Design review of an antibody Fv against UPF0102 protein GGQ98_001328

The target, from Alphaproteobacteria: MKRQAAERHGRRAERIAALWLKLKGYRILGQRIRTPAGEIDIVARRGRLLAFVEVKARNSDLDASAALEPARLRRVTRAANLVLGRYIAGCDGARIDALVISKGRLPRHFEGVVDGDWA

The starting Fv: VH: QVQLQQSGPRLVRPSQTLSLTCAISGDSVTSRYATWSWIRQSPSRGLEWLGRTMYIGKWHNDYAVSVKSRITVNPDTSRNQFTLQLNSVTPEDTALYYCARGSIGLNRPASINAEYWGQGTLVTVSS VL: QSALTQPASVSGSPGQSITISCTGTSSEFGYGNWVNWYQQHPDKAPKVLLYEVSKRPSGVSSRFSGSKSGNTASLTISGLQAEDQADYHCSSPSNDRGRVFGGGTKLTVL

Backbone model:
Amino acid sequence: MKRQAAERHGRRAERIAALWLKLKGYRILGQRIRTPAGEIDIVARRGRLLAFVEVKARNSDLDASAALEPARLRRVTRAANLVLGRYIAGCDGARIDALVISKGRLPRHFEGVVDGDWA
Amino acid sequence: QVQLQQSGPRLVRPSQTLSLTCAISGDSVTSRYATWSWIRQSPSRGLEWLGRTMYIGKWHNDYAVSVKSRITVNPDTSRNQFTLQLNSVTPEDTALYYCARGSIGLNRPASINAEYWGQGTLVTVSS
Amino acid sequence: QSALTQPASVSGSPGQSITISCTGTSSEFGYGNWVNWYQQHPDKAPKVLLYEVSKRPSGVSSRFSGSKSGNTASLTISGLQAEDQADYHCSSPSNDRGRVFGGGTKLTVL
């Protein structure tokens, strides 16, 4: 029961996140993309920018920083690297974003939450 | 360190194909996250990005809209180089042509599109 | 059609600070902090000075700094030196045209 409610909450949050990104001018390229290193919630693009978006659903407006946990972001980075070639065509850059969905608040979009080095 | 050495003809007649080669040392044309671009410069147009190729699992090409119908950028892994082919040239294509290496990084919101530059090749298009 | 707009020329004396502007439209310039700056001496290839508005590659002097406000990016050179005399170009991605460059600014050191 608690597990099913959390999964439905997460799926609703992902639908809200995708809609929010579309309103900001993003085109959704994929959702729930499975890789050997984990699942990517949303792959989206705006112009020549590719974004791999981690969606965090919260019941409270106090915990926006939890979506930025370093270990979670490293796993998303590894997953994104595995599929980068699938989505990068026509883009000049790629980044990892976090999008926090909280009850009673507008979505909070944190752009570029992972810094990187040249290859 | 990365070095780019250009070669190719300096005079091309109108309607012919302009071909230039960029040889790479200190890196591989298949280096992940590397981008291999052609950029030209003329007094009337300034610097103008033409297009690029890069290898991330497969080859990805991206061309400027202004030349997209006439341009091809080809990698050559056996010689560690990449080439520009620009078809159906006119005098408006007279310019100083540069090859450049840039990067695209997953962990960065943007990448440097031209960190290392070749020496430049002045190509004149005239009859 | 719009490109990135730079002043054609700027001058300064040794030791002064100067600023070069780069202005674009929202479609050409306003997608965040992806502005690059290049330095080009006569008969030389351009060399990257700044990327992502204000970041310096290894080996670039801290005298070179950058900022962006709205649709205008700025390159500031402090402690101007004779070897800073060169052309300076800004660059940004565009939605429709790949990368665009400014027209370039000729810096003269008096």
């Amino acid at each position: 029961m608690k597990r099913q409610a959390a999964e439905r909450h997460g799926r609703r949050a992902e639908r809200i996140a995708a809609l929010w990104l579309k309103l900001k001018g993003y085109r959704i390229l994929g959702q729930r993309i499975r890789t050997p290193a984990g699942e990517i919630d949303i792959v989206a693009r705006r112009g020549r920018l590719l974004a791999f978006v981690e969606v965090k659903a919260r019941n409270s407006d106090l915990d926006a920083s939890a979506a930025l946990e370093p270990a979670r972001l490293r796993r998303v980075t590894r997953a994104a690297n595995l599929v980068l070639g699938r989505y990068i065509a026509g883009c000049d850059g790629a980044r990892i974003d976090a999008l926090v969905i909280s009850k009673g608040r507008l979505p909070r979009h944190f752009e570029g939450v992972v810094d990187g080095d040249w290859a | 360190q990365v070095q780019l050495q250009q070669s190719g003809p300096r005079l091309v007649r109108p309607s012919q194909t302009l071909s230039l080669t960029c040889a790479i040392s200190g890196d591989s044309v298949t280096s992940r996250y590397a981008t291999w671009s052609w950029i030209r410069q003329s007094p009337s147009r300034g610097l103008e990005w033409l297009g690029r190729t890069m290898y991330i699992g497969k080859w990805h090409n991206d061309y400027a809209v202004s030349v997209k119908s006439r341009i091809t950028v080809n990698p050559d892994t056996s010689r560690n180089q990449f080439t520009l082919q620009l078809n159906s040239v006119t005098p408006e294509d007279t310019a100083l042509y540069y090859c450049a290496r840039g990067s695209i990084g997953l962990n960065r919101p943007a990448s440097i599109n031209a960190e290392y530059w070749g020496q430049g090749t002045l190509v004149t298009v005239s009859s | 059609q719009s490109a990135l707009t730079q002043p054609a020329s700027v001058s300064g004396s040794p030791g002064q600070s100067i600023t070069i502007s780069c202005t674009g439209t929202s479609s050409e310039f306003g997608y965040g902090n992806w502005v690059n700056w290049y330095q080009q001496h006569p008969d030389k290839a351009p060399k990257v000075l700044l990327y992502e508005v204000s970041k310096r590659p290894s080996g670039v002097s801290s005298r070179f700094s950058g900022s962006k406000s709205g649709n205008t990016a700025s390159l500031t050179i402090s402690g101007l030196q004779a070897e800073d005399q060169a052309d300076y170009h800004c660059s940004s991605p565009s939605n429709d045209r790949g990368r665009v460059f400014g027209g370039g600014t000729k810096l003269t050191v008096l």

The site on GGQ98_001328 centers on a helix bearing N81, L84 and G85, the loop from I88 to C91, and a strand beginning at D92, with R48 and L49 alongside. At the start, VH R32, Y33, I56 and H60 meet the helix, while VH M54, H60 and I104 gather around target I88. VH R52 and S111 hydrogen-bond to the target backbone at C91 and D92, respectively, and VH D62 forms a salt bridge with target R48.

Every structure and binding effect described here is computed, not measured. Numbering is sequential along each chain. Binder residues are marked VH or VL, and their contact partners belong to the target. Each candidate modifies the working design, the best so far.

The first candidate is VL W34→K in CDR-L1, where the tryptophan rests against target L49. The predicted binding verdict is unfavorable, and W34 stays. The lysine finds no lasting partner and the pose shifts, costing VH R32 and Y33 their hydrogen bonds to target N81, although CDR-H3 gains contacts. A charged side chain is probably a poor neighbor for the leucine.

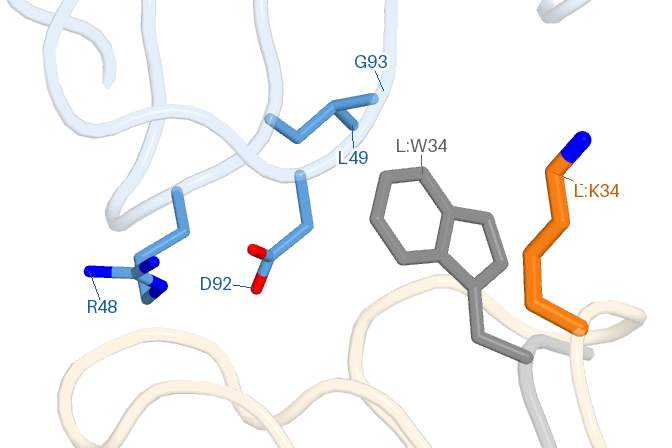
VL W34→K near target R48, L49, D92 and G93, with the old side chain gray, the new one orange and target residues blue. Throughout, dashed lines are the polar contacts of just the one model drawn; some don't hold up in repeat predictions, and the text doesn't count them.

VH M54→R replaces a CDR-H2 methionine that lies against target I88. With this edit, the binder's modelled hold loosens greatly, so M54 stays. No reliable pose emerges, and it is only an inference that a long, charged side chain sits badly beside the hydrophobic isoleucine.

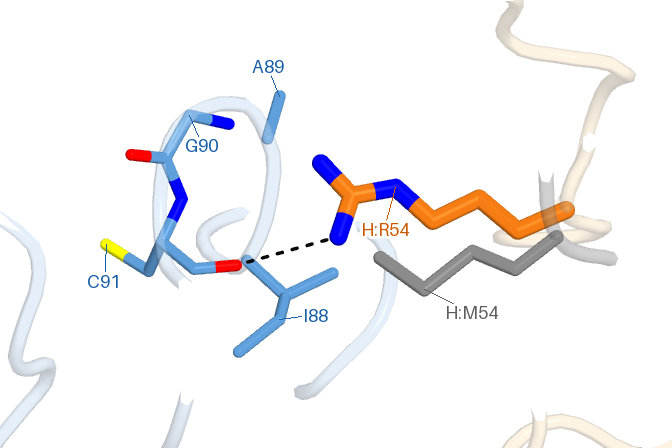
VH M54→R with target I88, A89, G90 and C91.

VH I104→A shortens a CDR-H3 side chain that contacts target I88 and D92. Relative to the working design, the predicted interaction is neither appreciably stronger nor weaker, and I104 is retained. Alanine only grazes I88 and the stretch from C91 to A94. The pose shifts and VH Y33 moves onto target G85 and I88, which may compensate.

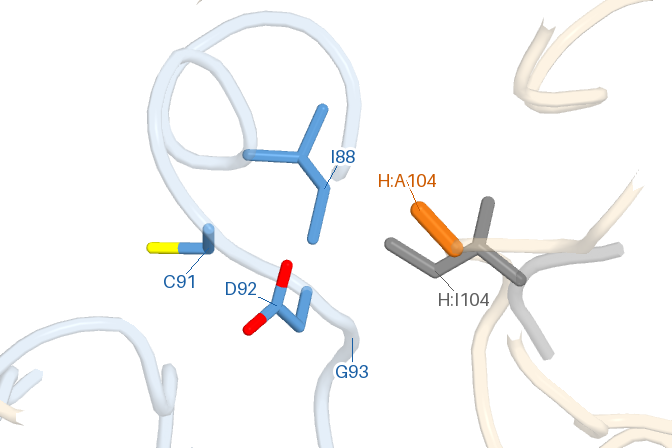
VH I104→A with target I88, C91, D92 and G93.

VL G98→W puts a large ring in CDR-L3, where glycine just brushes target R48. One would expect this variant to bind about as tightly as the working design, and it is not adopted. The tryptophan lies against R48, but that arginine's salt bridge to VH D62 disappears, as does the contact of VH I104 with I88. Gain and loss plausibly cancel.

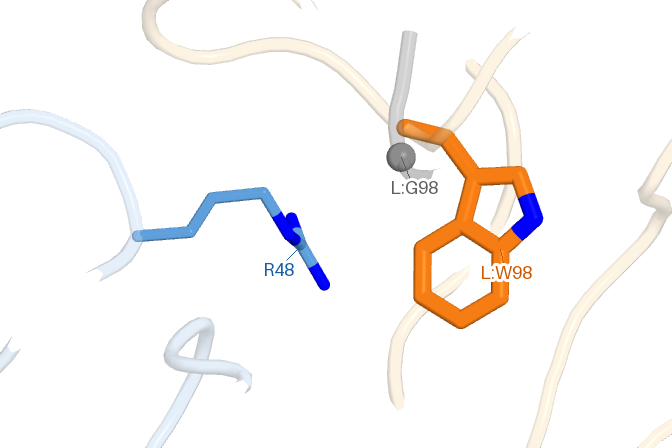
VL G98→W with target R48.

VH K58→Y changes a CDR-H2 lysine in marginal contact with target G85. Against the target, it makes for a better predicted binder and joins the working design. The tyrosine itself only skims A89, so the benefit may be indirect. VH Y33 trades its hydrogen bond with N81 for one to the G85 backbone and settles against G85 and I88, while VH R32 loses its bond to N81 and VH M54 leaves I88.

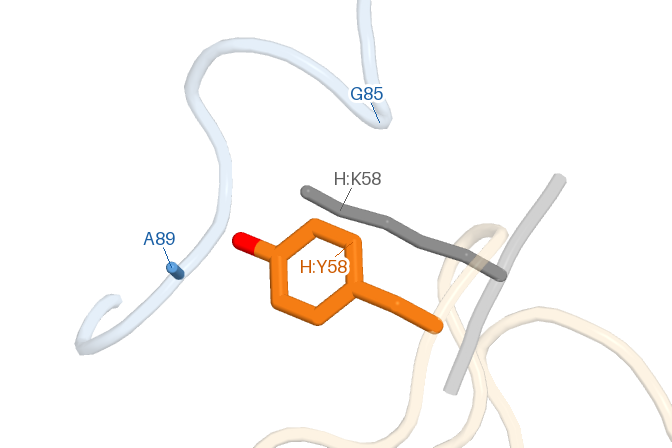
VH K58→Y with target G85 and A89.

VH R108→L removes a CDR-H3 arginine that leans on target G116. Here the computed verdict is strongly unfavorable, and R108 remains. Leucine makes no persistent contact, and the only gain is between VL N95 and target G47. G116 lies between D115 and D117, an acidic stretch that likely suits a positive side chain better than a hydrocarbon.

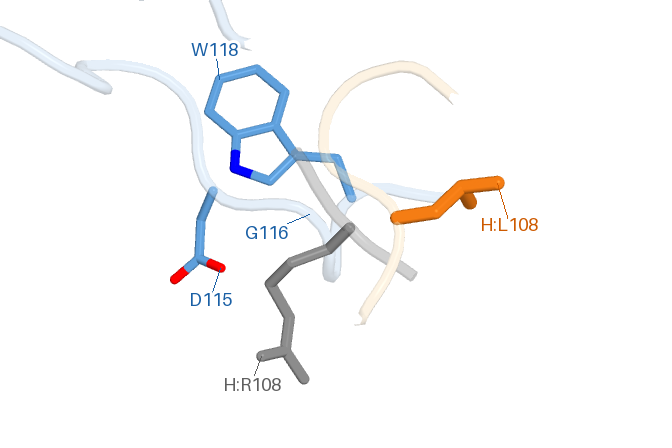
VH R108→L with target D115, G116 and W118.

The next candidate combines VH R52→D, VL K55→N and VL R99→N. In the working design both arginines form salt bridges with target D92, and the lysine forms one with D115. VH R52 also bonds to the C91 backbone and sits near the like charge of target R48. With these edits, the predicted hold loosens sharply, and none is kept. The complex cannot be placed with confidence. Losing the salt bridges and bringing an acid toward D92 is a likely cause, though no single edit can be blamed.

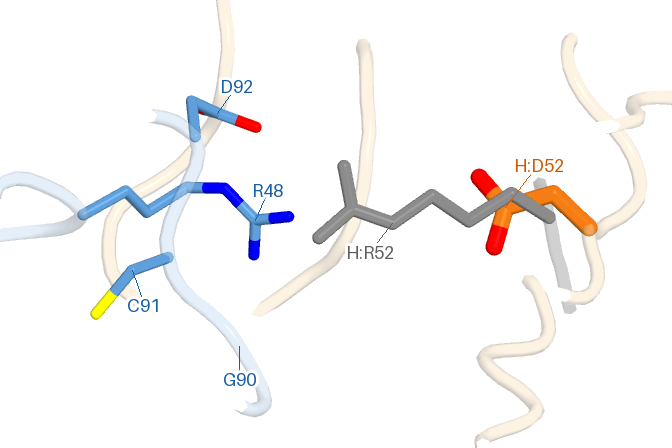
VH R52→D with target R48, G90, C91 and D92.

VH L106→V trims a CDR-H3 leucine nestled among target F52, A80, N81, A94, R95 and I96. Relative to the working design, the modelled interaction is stronger, and the edit is carried forward. Valine keeps all those neighbors except A94, and the backbones of VH V106 and R108 now hydrogen-bond to N81. The shorter side chain may let the loop approach the helix more closely.

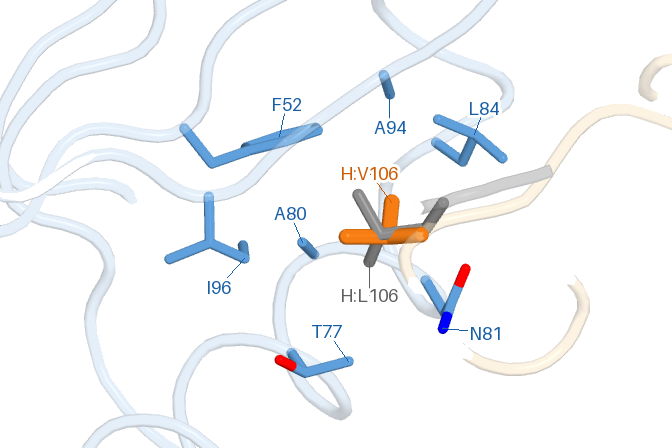
VH L106→V with target F52, T77, A80, N81, L84, A94 and I96.

VH R52→V, VH I56→M and VL N95→Y come together. The arginine engages target C91 and D92, the isoleucine covers I88 and A89, and the asparagine lightly meets G47 and R48. One would expect this variant to bind far more weakly, and it is set aside. There is no trustworthy pose to interpret. It shares the loss of VH R52 with the previous triple edit, which casts suspicion on that change without isolating it.

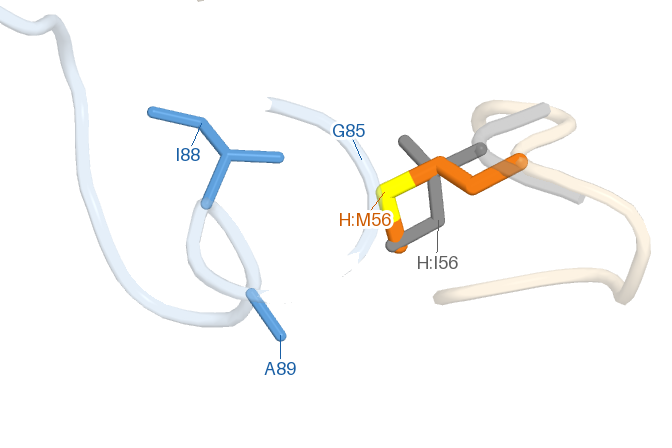
VH I56→M with target G85, I88 and A89.

VH A114→F enlarges a CDR-H3 residue that has no stable contact with the target. It makes for a much worse predicted binder, so alanine stays. Phenylalanine finds no partner either, but the pose moves: VH V106 leaves target A80 and N81 for D117, and VH G105 gains backbone hydrogen bonds with D92 and A94. The added bulk presumably acts through the shape of the loop.

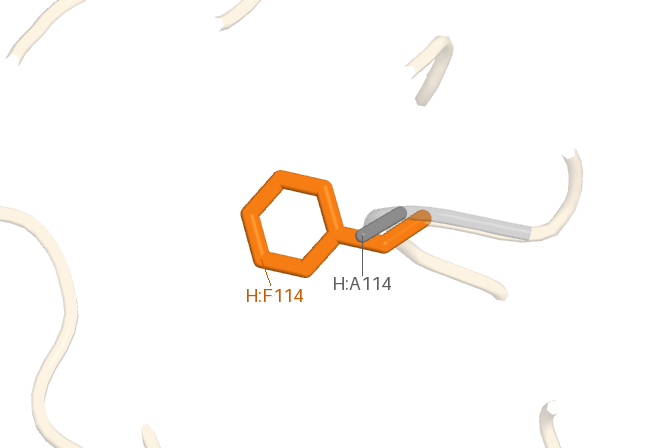
VH A114→F, with the old binder laid onto the new pose and no target residue close enough to draw.

VH M54→F replaces a methionine that, in this working design, makes no sustained target contact. The predicted verdict is heavily unfavorable, and the working design stands. No dependable pose is obtained, so contacts cannot explain the result.

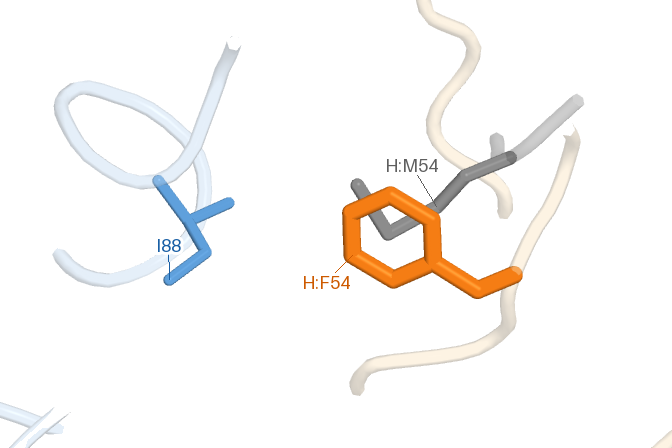
VH M54→F with target I88.

Another candidate joins VH M54→F with VH Y58→K and VL P93→S. The methionine has no regular partner, the tyrosine skims target A89, and the CDR-L3 proline sits against D92. With these edits, the computed hold tightens, and all three enter the working design. In a shifted pose, VH F54 rests on I88, VH K58 grazes G85, and VL S93 hydrogen-bonds to R48 and D92. VH R32 and Y33 bond to N81 again, with Y33 leaving G85 and I88. Since phenylalanine alone fares so badly, its fit appears to depend on one or both companion edits, whose contributions cannot be separated.

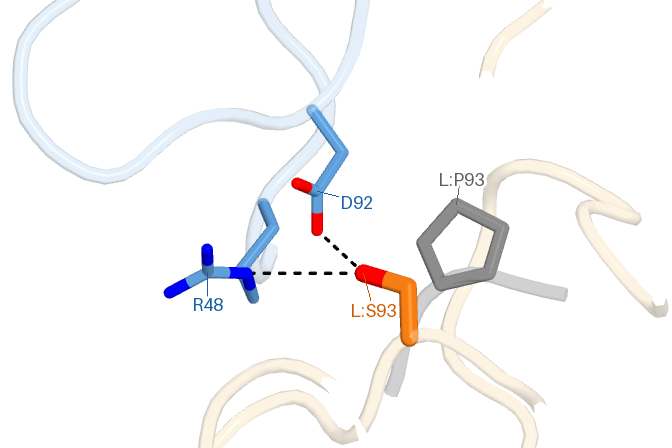
VL P93→S with target R48 and D92.

VH V106→L restores leucine where the valine now lies against target W118. Relative to the working design, the predicted interaction is about equally strong, and valine stays. Leucine meets W118 too, and VH N107 adds a contact with target V114. In this pose either aliphatic side chain seems adequate, suggesting that valine's earlier advantage depends on its earlier surroundings.

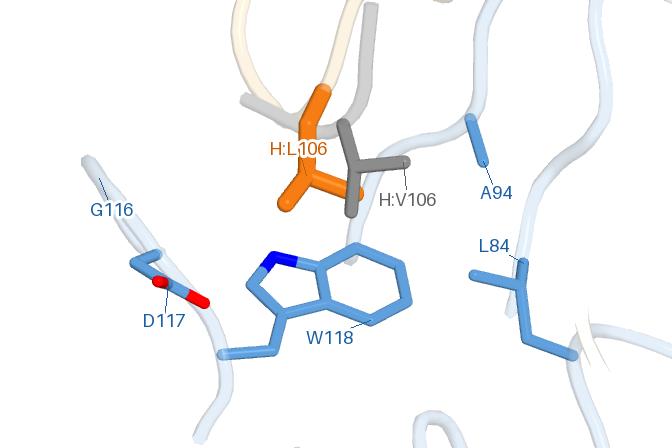
VH V106→L with target L84, A94, G116, D117 and W118.

VL W34→M replaces a tryptophan that now spans target R48, L49, D92 and G93. One would expect this variant to bind about as tightly as the working design, which keeps W34. Methionine retains only the D92 contact. Taken with the lysine result, from a different background, this suggests that nonpolar character matters more here than the ring's breadth.

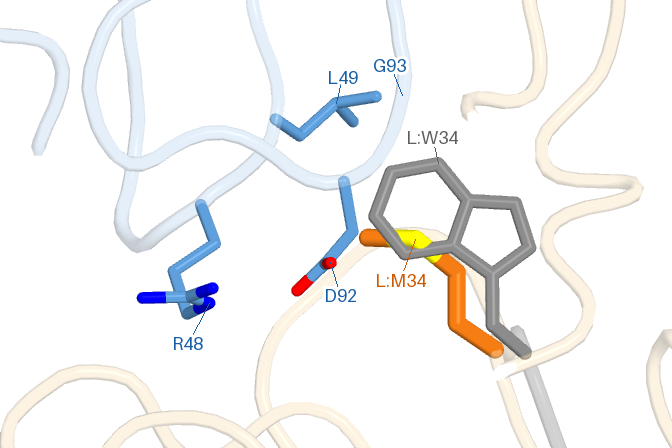
VL W34→M with target R48, L49, D92 and G93.

VH V106→L is next combined with VL Y31→T and VL G98→T. The valine touches target W118, the CDR-L1 tyrosine lies across R46, G47 and L49, and the glycine brushes R48. The set makes for a far worse binder in the prediction and is dropped. VH L106 only grazes A94, VL T31 keeps just R46, and VL T98 scarcely reaches R48. The salt bridge from VH D62 to R48 and the contact of VL N95 with G47 are lost. Because the leucine alone is neutral, one or both VL edits are the likelier cause.

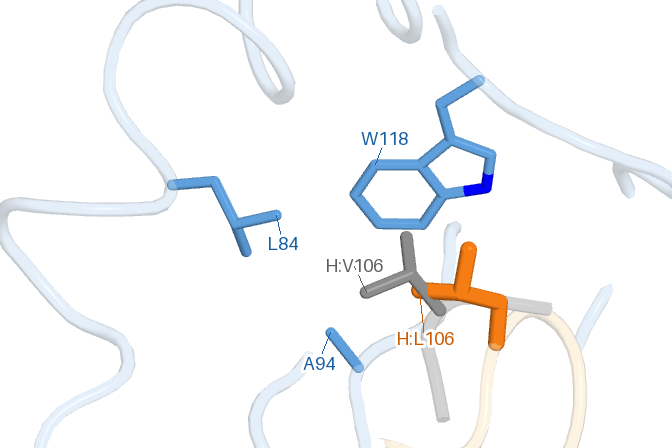
VH V106→L with target L84, A94 and W118.

VH R32→F, VH I104→V and VL Y31→R are also tried together. The CDR-H1 arginine hydrogen-bonds to the side chain and backbone of target N81, the isoleucine contacts I88 and D92, and the tyrosine covers R46, G47 and L49. The computed verdict is strongly unfavorable, and none is kept. VH F32 merely brushes N81, VH V104 keeps both neighbors, and VL R31 brings its positive charge against target R46. VH G105 loses its backbone bond to D92 and VH I56 leaves I88, though VH V106 gains I96. Lost hydrogen bonds and charge repulsion could both contribute.

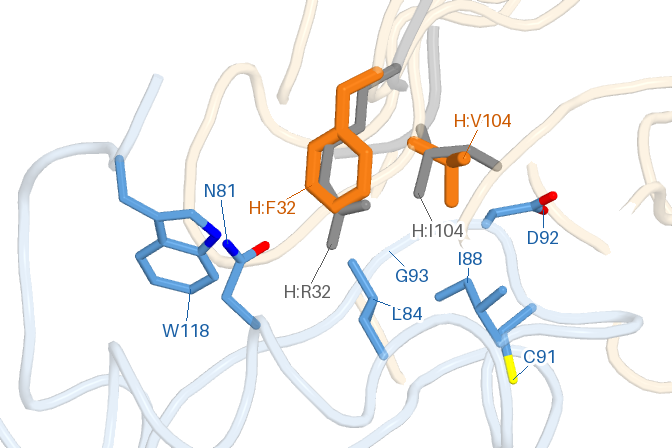
VH I104→V and VH R32→F with target N81, L84, I88, D92 and nearby residues.

The best design overall differs from the start by VH M54→F, VH L106→V and VL P93→S, with VH 58 back at lysine. It ranks far above the start in predicted binding, and its modelled interface is a confident one.

Its sequence: VH: QVQLQQSGPRLVRPSQTLSLTCAISGDSVTSRYATWSWIRQSPSRGLEWLGRTFYIGKWHNDYAVSVKSRITVNPDTSRNQFTLQLNSVTPEDTALYYCARGSIGVNRPASINAEYWGQGTLVTVSS VL: QSALTQPASVSGSPGQSITISCTGTSSEFGYGNWVNWYQQHPDKAPKVLLYEVSKRPSGVSSRFSGSKSGNTASLTISGLQAEDQADYHCSSSSNDRGRVFGGGTKLTVL

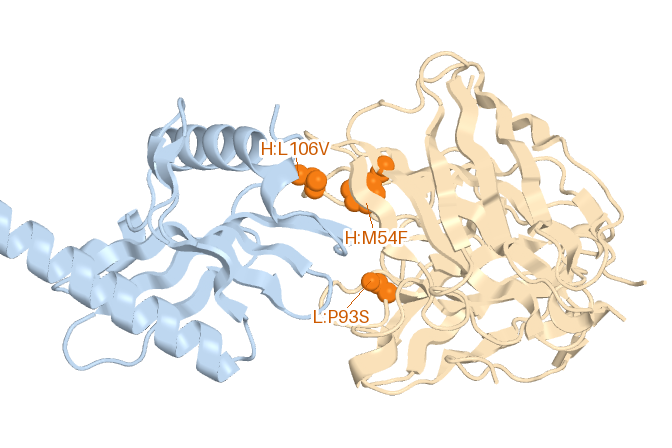
The whole final complex, with the target pale blue, the binder pale orange and the side chains that differ from the start as orange spheres.

The predictions favor a binder that surrounds target D92 with positive and hydrogen-bonding groups. VH R52 and VL R99 supply salt bridges, VL S93 links D92 to target R48, and VH D62 answers R48 with a negative charge. CDR-H3 engages the backbone of target D92 and A94 through VH G105, N107 and S111. On the helix, target N81 takes polar partners at VH R32 and Y33, while L84 and nearby I88 take hydrophobic cover from VH Y33, F54, I56 and I104. The phenylalanine is favored only in the company of VH K58 and VL S93.

Elsewhere, the predictions favor an aliphatic residue at VH 106 and a sizeable nonpolar one at VL 34. They also support keeping arginine at VH 108 and, on the weaker evidence of combined edits, tyrosine at VL 31 over target R46, G47 and L49. They argue against positive charge at VH 54 or VL 34, bulk at VH 114, and stripping away the partners of target D92. Because the modelled pose moves between candidates, each preference is best trusted in the background where it appears.